How does a small protein grip a surface that mixes an exposed strand edge, greasy side chains and scattered charges? It must satisfy backbone hydrogen bonds and cover nonpolar patches without stranding a charge away from water. That is the problem posed by this site on a cathepsin L1-like protein from an animal.

The target sequence is: MSLVGLGLASNLGSLGYEPGTDLNDCYYQEEYSVASDTGFVDIPSGNENALKEAVATIGPISVTIDASKSSFASYKSGVYYEPTCGNAIQNLTHGVLVVGYGTEKGRDFWLVKNSWGKMWGDQGYIKMSRNKSNQCGIATKASFPLV

The starting design, a 73-residue minibinder, is: MSLIERARRELEKMREELRREYGVDLEIIRFPDEDGESITFEVSSDDQETYLRALRLILRAIRRVIREERRRQ

The binder pairs its second strand with the target's strand at Phe40 to Asp42. Its second helix lies across the target's Asn49 to Ile58 and Phe144, while its first helix reaches the target's Leu146. Every structure and effect on binding here comes from computation, with nothing measured. The starting design serves as the current lead until a variant beats it.

## Leu3Phe

Does Leu3Phe compromise binding relative to the current lead? Yes, predicted binding falls. In the first helix, the ring keeps leucine's contact with the target's Leu146 and adds Thr38. However, the binder's Ile4 and Ala7 lose Leu146, even as its Ile39 gains it, so the extra bulk may disturb the neighboring fit.

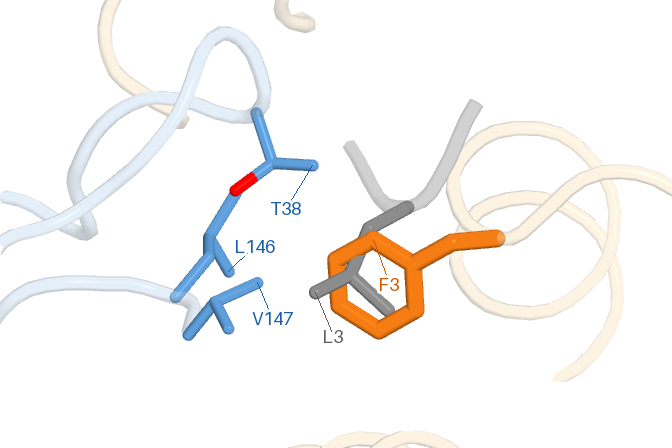
Leu3Phe beside the target's Thr38, Leu146 and Val147, with the old side chain gray, the new one orange and target residues blue. The close-ups each come from a single predicted structure, whose polar contacts are dashed; the discussion ignores those that don't recur across predictions.

## Arg56Leu

With Arg56Leu, would you expect a stronger or weaker binder? Far weaker, by prediction. Arginine in the second helix forms a salt bridge with the target's Glu53. Leucine finds no lasting partner and the binder docks differently, suggesting that the charge pair helps position the helix.

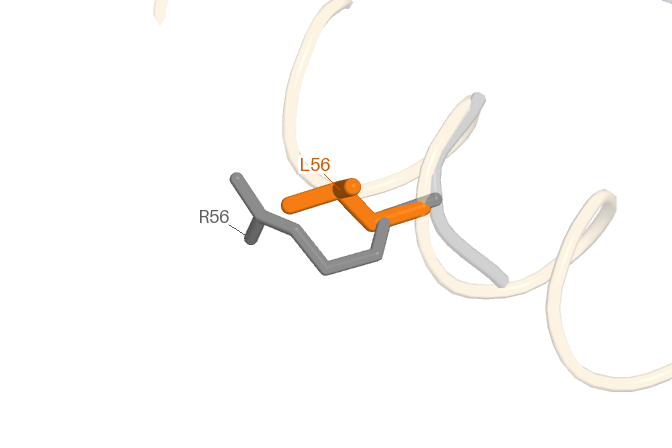
Arg56Leu with the two designs superposed, and no target residue near enough to draw.

## Thr40Asn/Phe41Trp/Leu55Tyr

Does Thr40Asn/Phe41Trp/Leu55Tyr raise binding? No, it lowers modelled binding sharply. Originally, Thr40 hydrogen-bonds to the target's Asp42, Phe41 covers its Val41 and Pro44, and Leu55 meets its Ala50 and Glu53. The binder now relocates, with Asn40 by the target's Gly59 and Val99 and both new rings against its Pro60. No single substitution can be blamed from this variant.

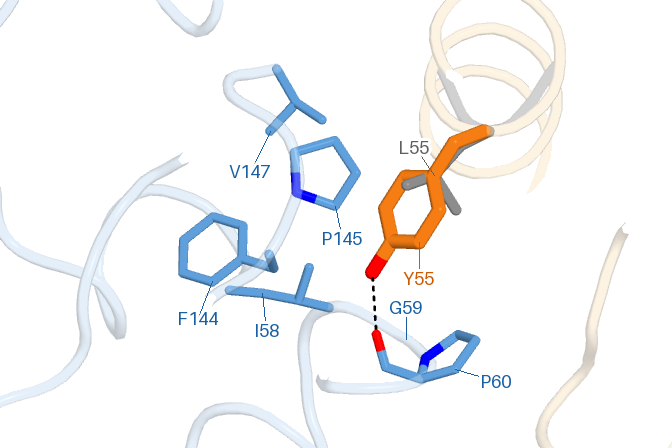
Leu55Tyr in superposed designs, near the target's Ile58, Pro60, Pro145 and Val147.

## Leu55Lys

Can you tell whether Leu55Lys compromises binding? It does, severely, in the prediction. Leucine rests on the target's Ala50 and Glu53, whereas the lysine variant cannot be placed reliably. Despite the nearby acid, this helix position seems to need nonpolar contact.

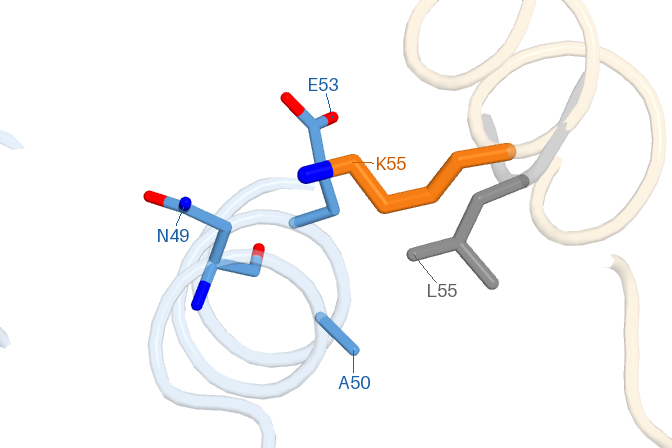
Leu55Lys in superposed designs, beside the target's Asn49, Ala50 and Glu53.

## Asp33Trp

What is Asp33Trp likely to do to binding? It is expected to diminish it greatly, leaving no dependable docking arrangement. This first-strand aspartate has no steady target partner in the current lead, so the contacts do not explain the loss.

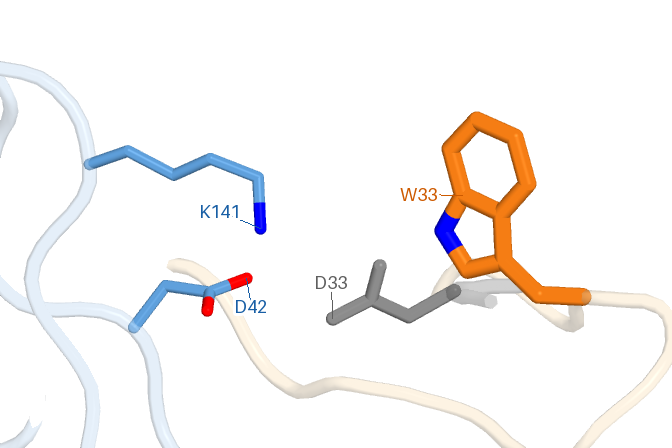
Asp33Trp in superposed designs, near the target's Asp42 and Lys141.

## Glu37Arg/Phe41Met/Arg56Lys

Does Glu37Arg/Phe41Met/Arg56Lys compromise binding? Yes, computed binding drops steeply, and the placement becomes uncertain. The original residues supply, respectively, backbone pairing with the target's Phe40, cover for its Val41 and Pro44, and the bridge to its Glu53. Lysine preserves the positive charge, but with simultaneous changes we cannot tell whether it could replace arginine.

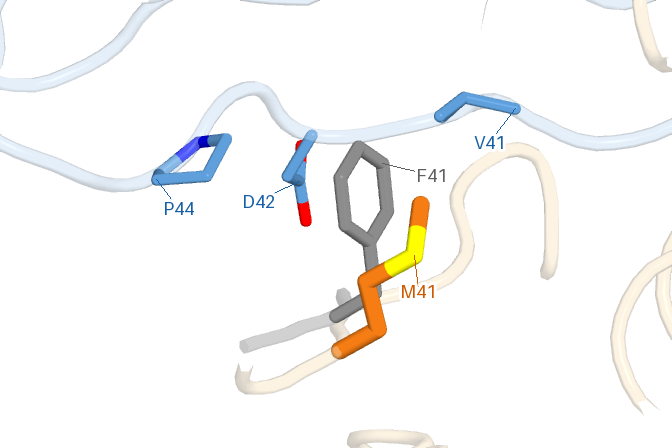
Phe41Met in superposed designs, beside the target's Val41, Asp42 and Pro44.

## Arg56Tyr

Would Arg56Tyr make a stronger or weaker binder? A much weaker one is predicted, with no reliable position on the target. Tyrosine can donate a hydrogen bond but, like leucine, lacks the charge to pair with the target's Glu53. Both results point to the salt bridge.

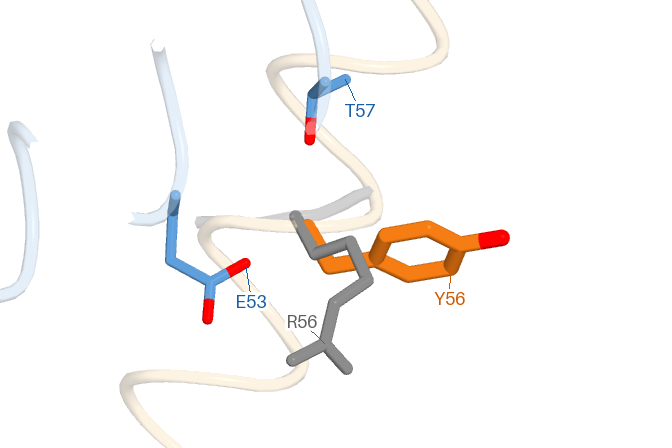
Arg56Tyr in superposed designs, near the target's Glu53 and Thr57.

## Arg60Gln

Does Arg60Gln raise binding? No, predicted binding is about flat, and the current lead stays. Both side chains only graze the target's Thr57 from the second helix, so this charge appears dispensable. The binder's Ile66 loses contact with the target's Phe144 at no clear cost.

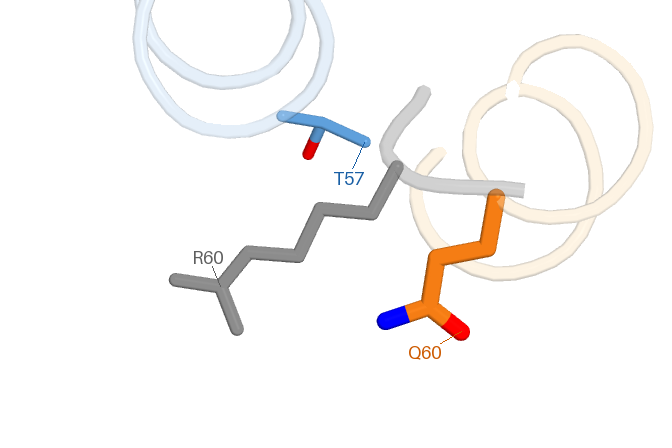
Arg60Gln beside the target's Thr57.

## Leu55Tyr

Would you say Leu55Tyr alone compromises binding? Yes, modelled binding declines, though less than in the triple variant containing it. Tyrosine retains the target's Ala50 and Glu53 and reaches Pro44, but the binder's Phe41 loses that proline. The ring may simply take over its neighbor's space.

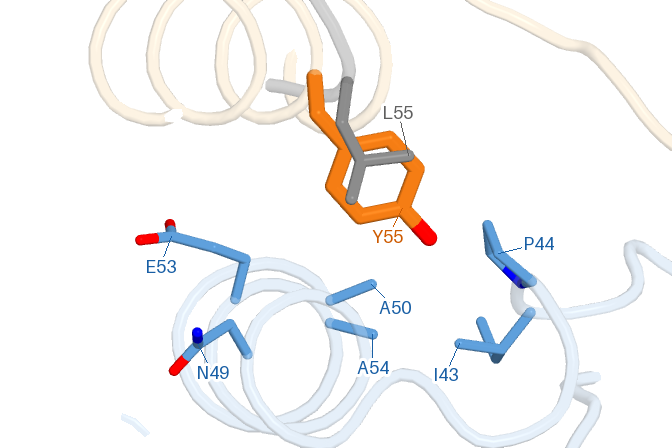
Leu55Tyr among the target's Pro44, Ala50 and Glu53.

## Ser38Ala

What is Ser38Ala likely to do to binding? The prediction is a large loss. On the pairing strand, serine touches the target's Phe40 and hydrogen-bonds to its Asp42. Alanine has no hydroxyl to offer, and the binder moves elsewhere, bringing it against the target's Phe109. That polar link probably helps hold the strand in place.

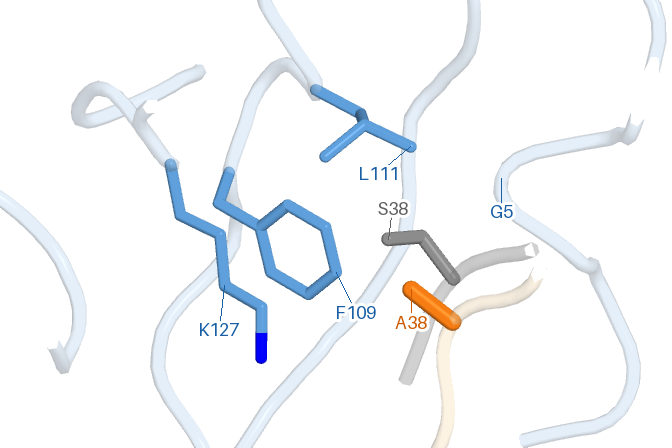
Ser38Ala in superposed designs, near the target's Gly5, Phe109, Leu111 and Lys127.

## Asp35Gly

Does Asp35Gly compromise binding? No, it is a predicted improvement and becomes the current lead. The loop aspartate has no steady target contact, and glycine merely brushes the target's Ala35. The binder's Arg56 also settles against the target's Glu53. Glycine may ease the turn into the pairing strand, though the contacts leave the cause open.

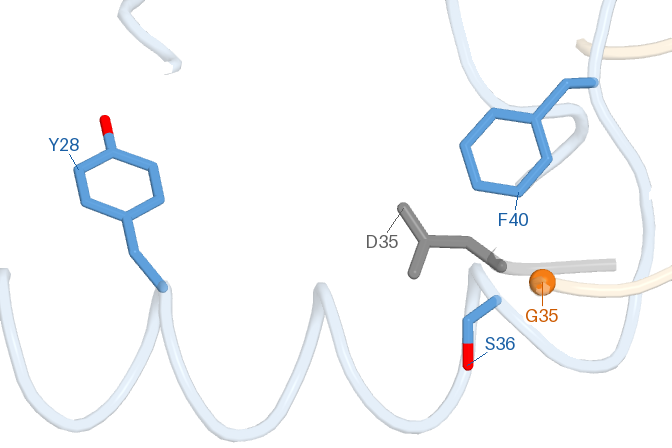
Asp35Gly near the target's Tyr28, Ser36 and Phe40.

## Ser38His

Would adding Ser38His give a stronger or weaker binder? Stronger, as computed, so it joins Gly35 in the current lead. Histidine keeps the hydrogen bond to the target's Asp42 and lies against both that residue and Phe40. The binder's Thr40 gives up its own bond to Asp42, while its Leu3 gains the target's Thr38. Histidine seems to preserve what alanine removed while covering more surface.

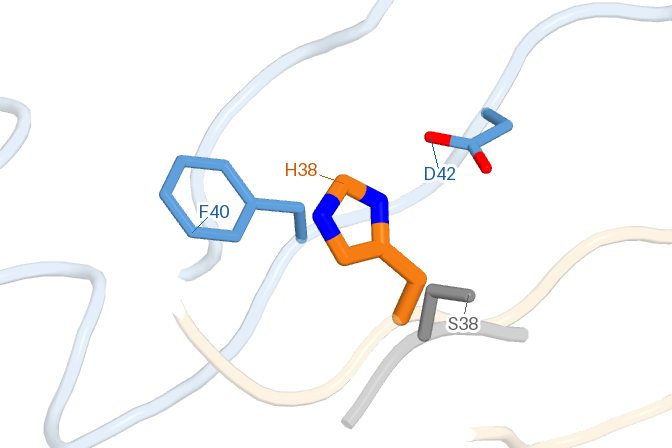
Ser38His beside the target's Phe40 and Asp42.

## Ile29Tyr/Gly36His/Thr40Ser

Does Ile29Tyr/Gly36His/Thr40Ser raise binding? It does in the prediction, and all three substitutions enter the current lead. Position 29, in the first strand, has no steady target contact either way. Where Gly36 only skimmed the target's Ser36 and Phe40, histidine rests on both and hydrogen-bonds to the backbone of its Thr38. Ser40 sits closer against the target's Asp42, while the binder's Leu3 loses the target's Thr38. His36 is a plausible contributor, but its effect is not isolated.

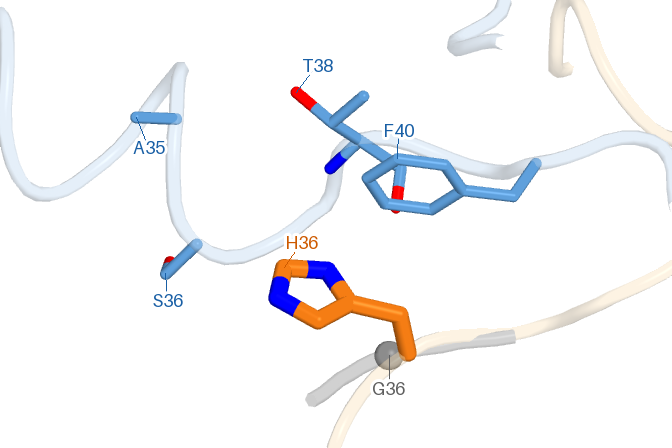
Gly36His among the target's Ala35, Ser36, Thr38 and Phe40.

## Glu37Lys

Can you tell whether Glu37Lys compromises binding? It does, according to the model. Backbone pairing with the target's Phe40 survives, and the binder's Ser40 gains a hydrogen bond to the target's Asp42. But a salt bridge present in the current lead, from the binder's Asp33 to the target's Lys141, disappears, and His36 loses the target's Thr38 and Phe40. Reversing the charge may unsettle the adjoining loop.

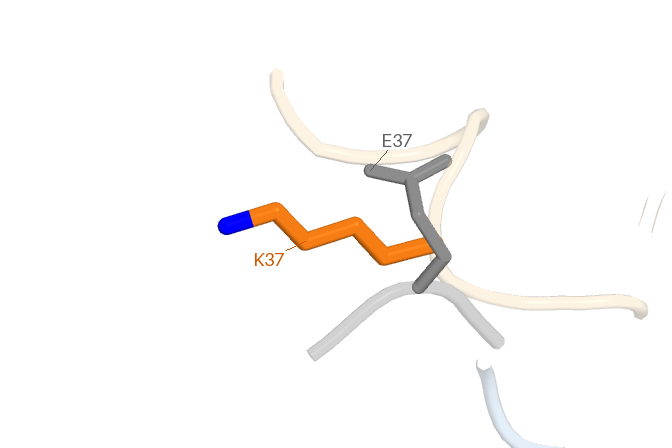
Glu37Lys, with no target residue near enough to draw.

## Ile62Met

What is Ile62Met likely to do to binding? Predicted binding hardly changes, so isoleucine stays. From the second helix, isoleucine touches the target's Val41 and Phe144, while methionine keeps only Phe144. This spot apparently tolerates another nonpolar side chain of similar size.

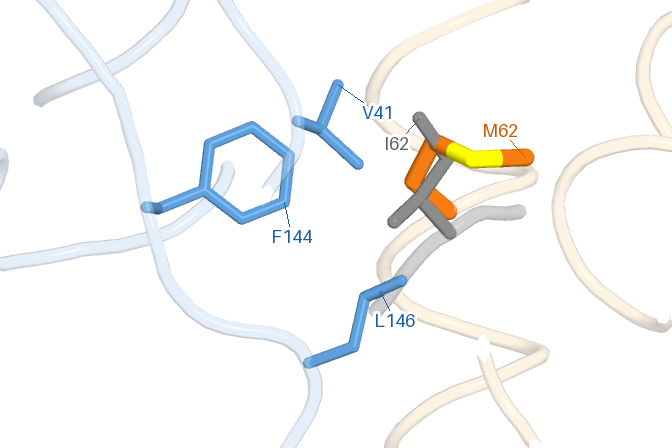
Ile62Met near the target's Val41, Phe144 and Leu146.

## Ile66Phe

Does Ile66Phe compromise binding? Yes, computed binding weakens. Both side chains meet the target's Phe144 and Leu146. With the ring, however, the binder's Ala7 loses Leu146 and its Arg70 loses a hydrogen bond to the backbone of the target's Val147, suggesting crowding at this end of the second helix.

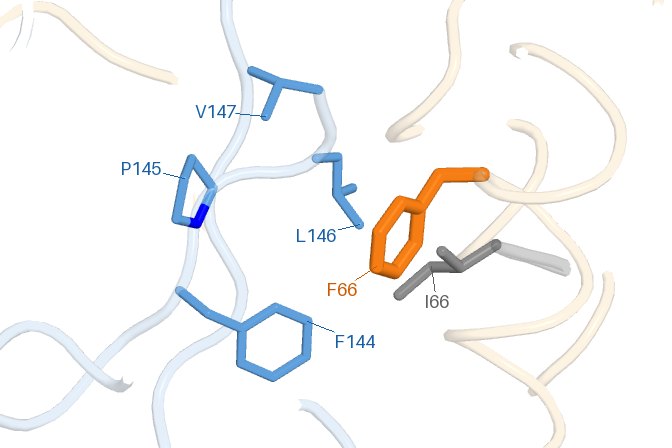
Ile66Phe beside the target's Phe144, Pro145, Leu146 and Val147.

## Leu52Lys

With Leu52Lys, would you expect a stronger or weaker binder? Much weaker, in the model. Leucine in the second helix leans on the target's Asn49, while lysine only grazes its Glu53. The binder shifts, and His36 leaves the target's Ser36. Again, a nearby acid seems insufficient to compensate for losing a leucine.

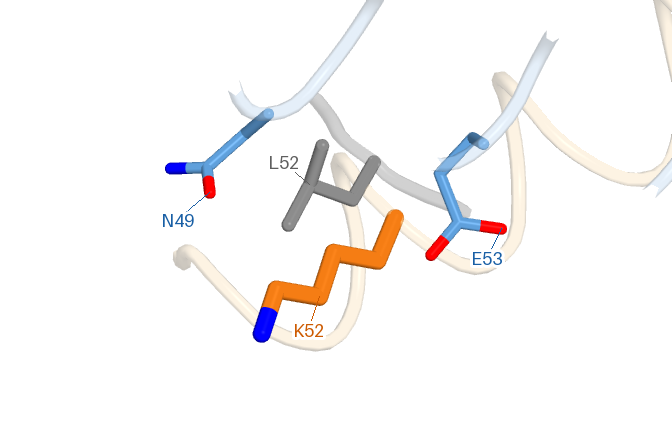
Leu52Lys near the target's Asn49 and Glu53.

## Ala7Leu

Does Ala7Leu raise binding? No, it lowers predicted binding. Leucine keeps alanine's contact with the target's Leu146, but the binder's Leu59 loses the target's Phe144, and His36 loses the target's Ser36 and Thr38. A larger side chain on the first helix may nudge the whole binder out of its fit.

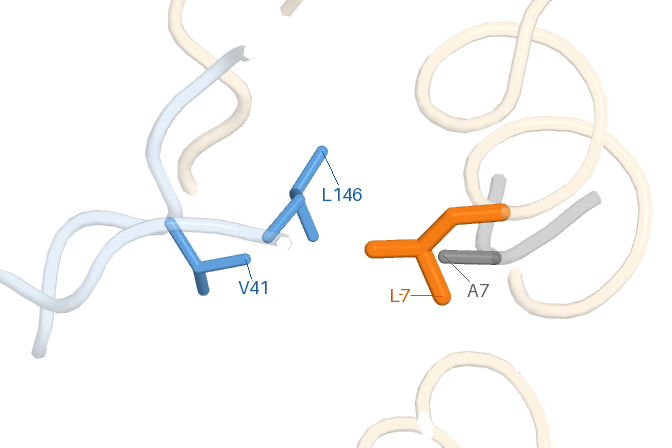
Ala7Leu beside the target's Val41 and Leu146.

## Glu37Arg

Would you say Glu37Arg alone compromises binding? Yes, binding is expected to fall. As with lysine, the backbone still pairs with the target's Phe40, and Ser40 gains a bond to its Asp42. Yet the binder's Asp33 loses the target's Lys141, and His36 loses the target's Ser36 and Thr38. Positive charge here appears to disturb the neighboring contacts.

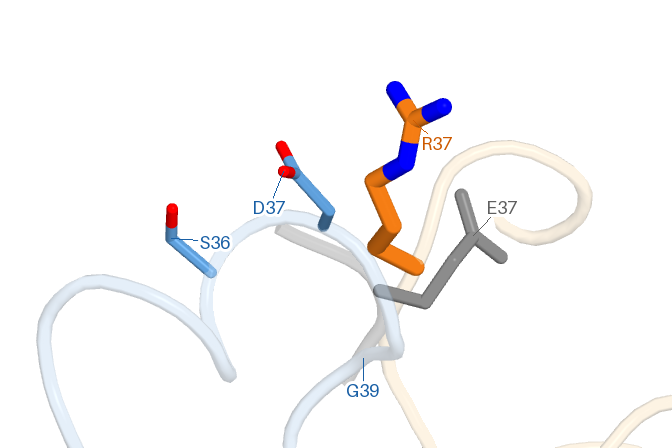
Glu37Arg near the target's Ser36, Asp37 and Gly39.

The best design overall carries Ile29Tyr/Asp35Gly/Gly36His/Ser38His/Thr40Ser. It is predicted to bind far better than the starting design, with a confidently modelled interface.

Its sequence is: MSLIERARRELEKMREELRREYGVDLEIYRFPDEGHEHISFEVSSDDQETYLRALRLILRAIRRVIREERRRQ

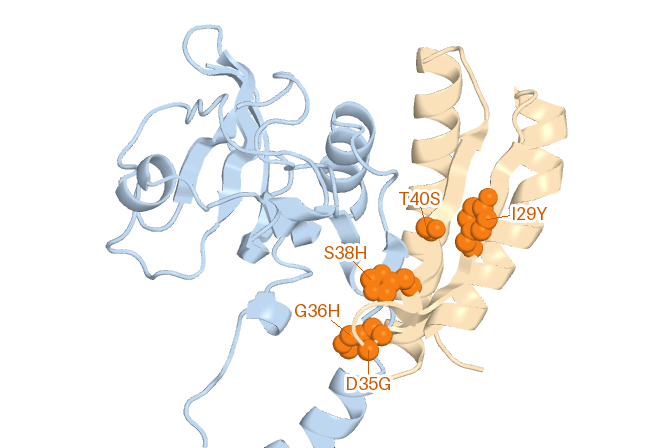
The final complex, with the target pale blue, the binder pale orange and side chains that differ from the start as orange spheres.

So what does this target want? The predictions favor a strand whose backbone, at binder positions 37 and 39, pairs with the target's Phe40 and Asp42. Binder position 38 needs a hydrogen-bonding side chain for Asp42, with histidine the best tried. Glycine suits position 35, and His36 fits well, though it was tested only alongside other substitutions. The binder's Asp33 and Glu37 are best kept.

On the second helix, the predictions favor leucines at 52 and 55 and arginine at 56 for the target's Glu53. The binder's Phe41, Leu59, Ile62 and Ile66 cover the nonpolar surface around the target's Val41, Pro44, Phe144 and Leu146, with some freedom at 62. They disfavor extra bulk at binder positions 3, 7, 55 and 66, tryptophan at 33, lysine at 52 or 55, and positive charge at 37.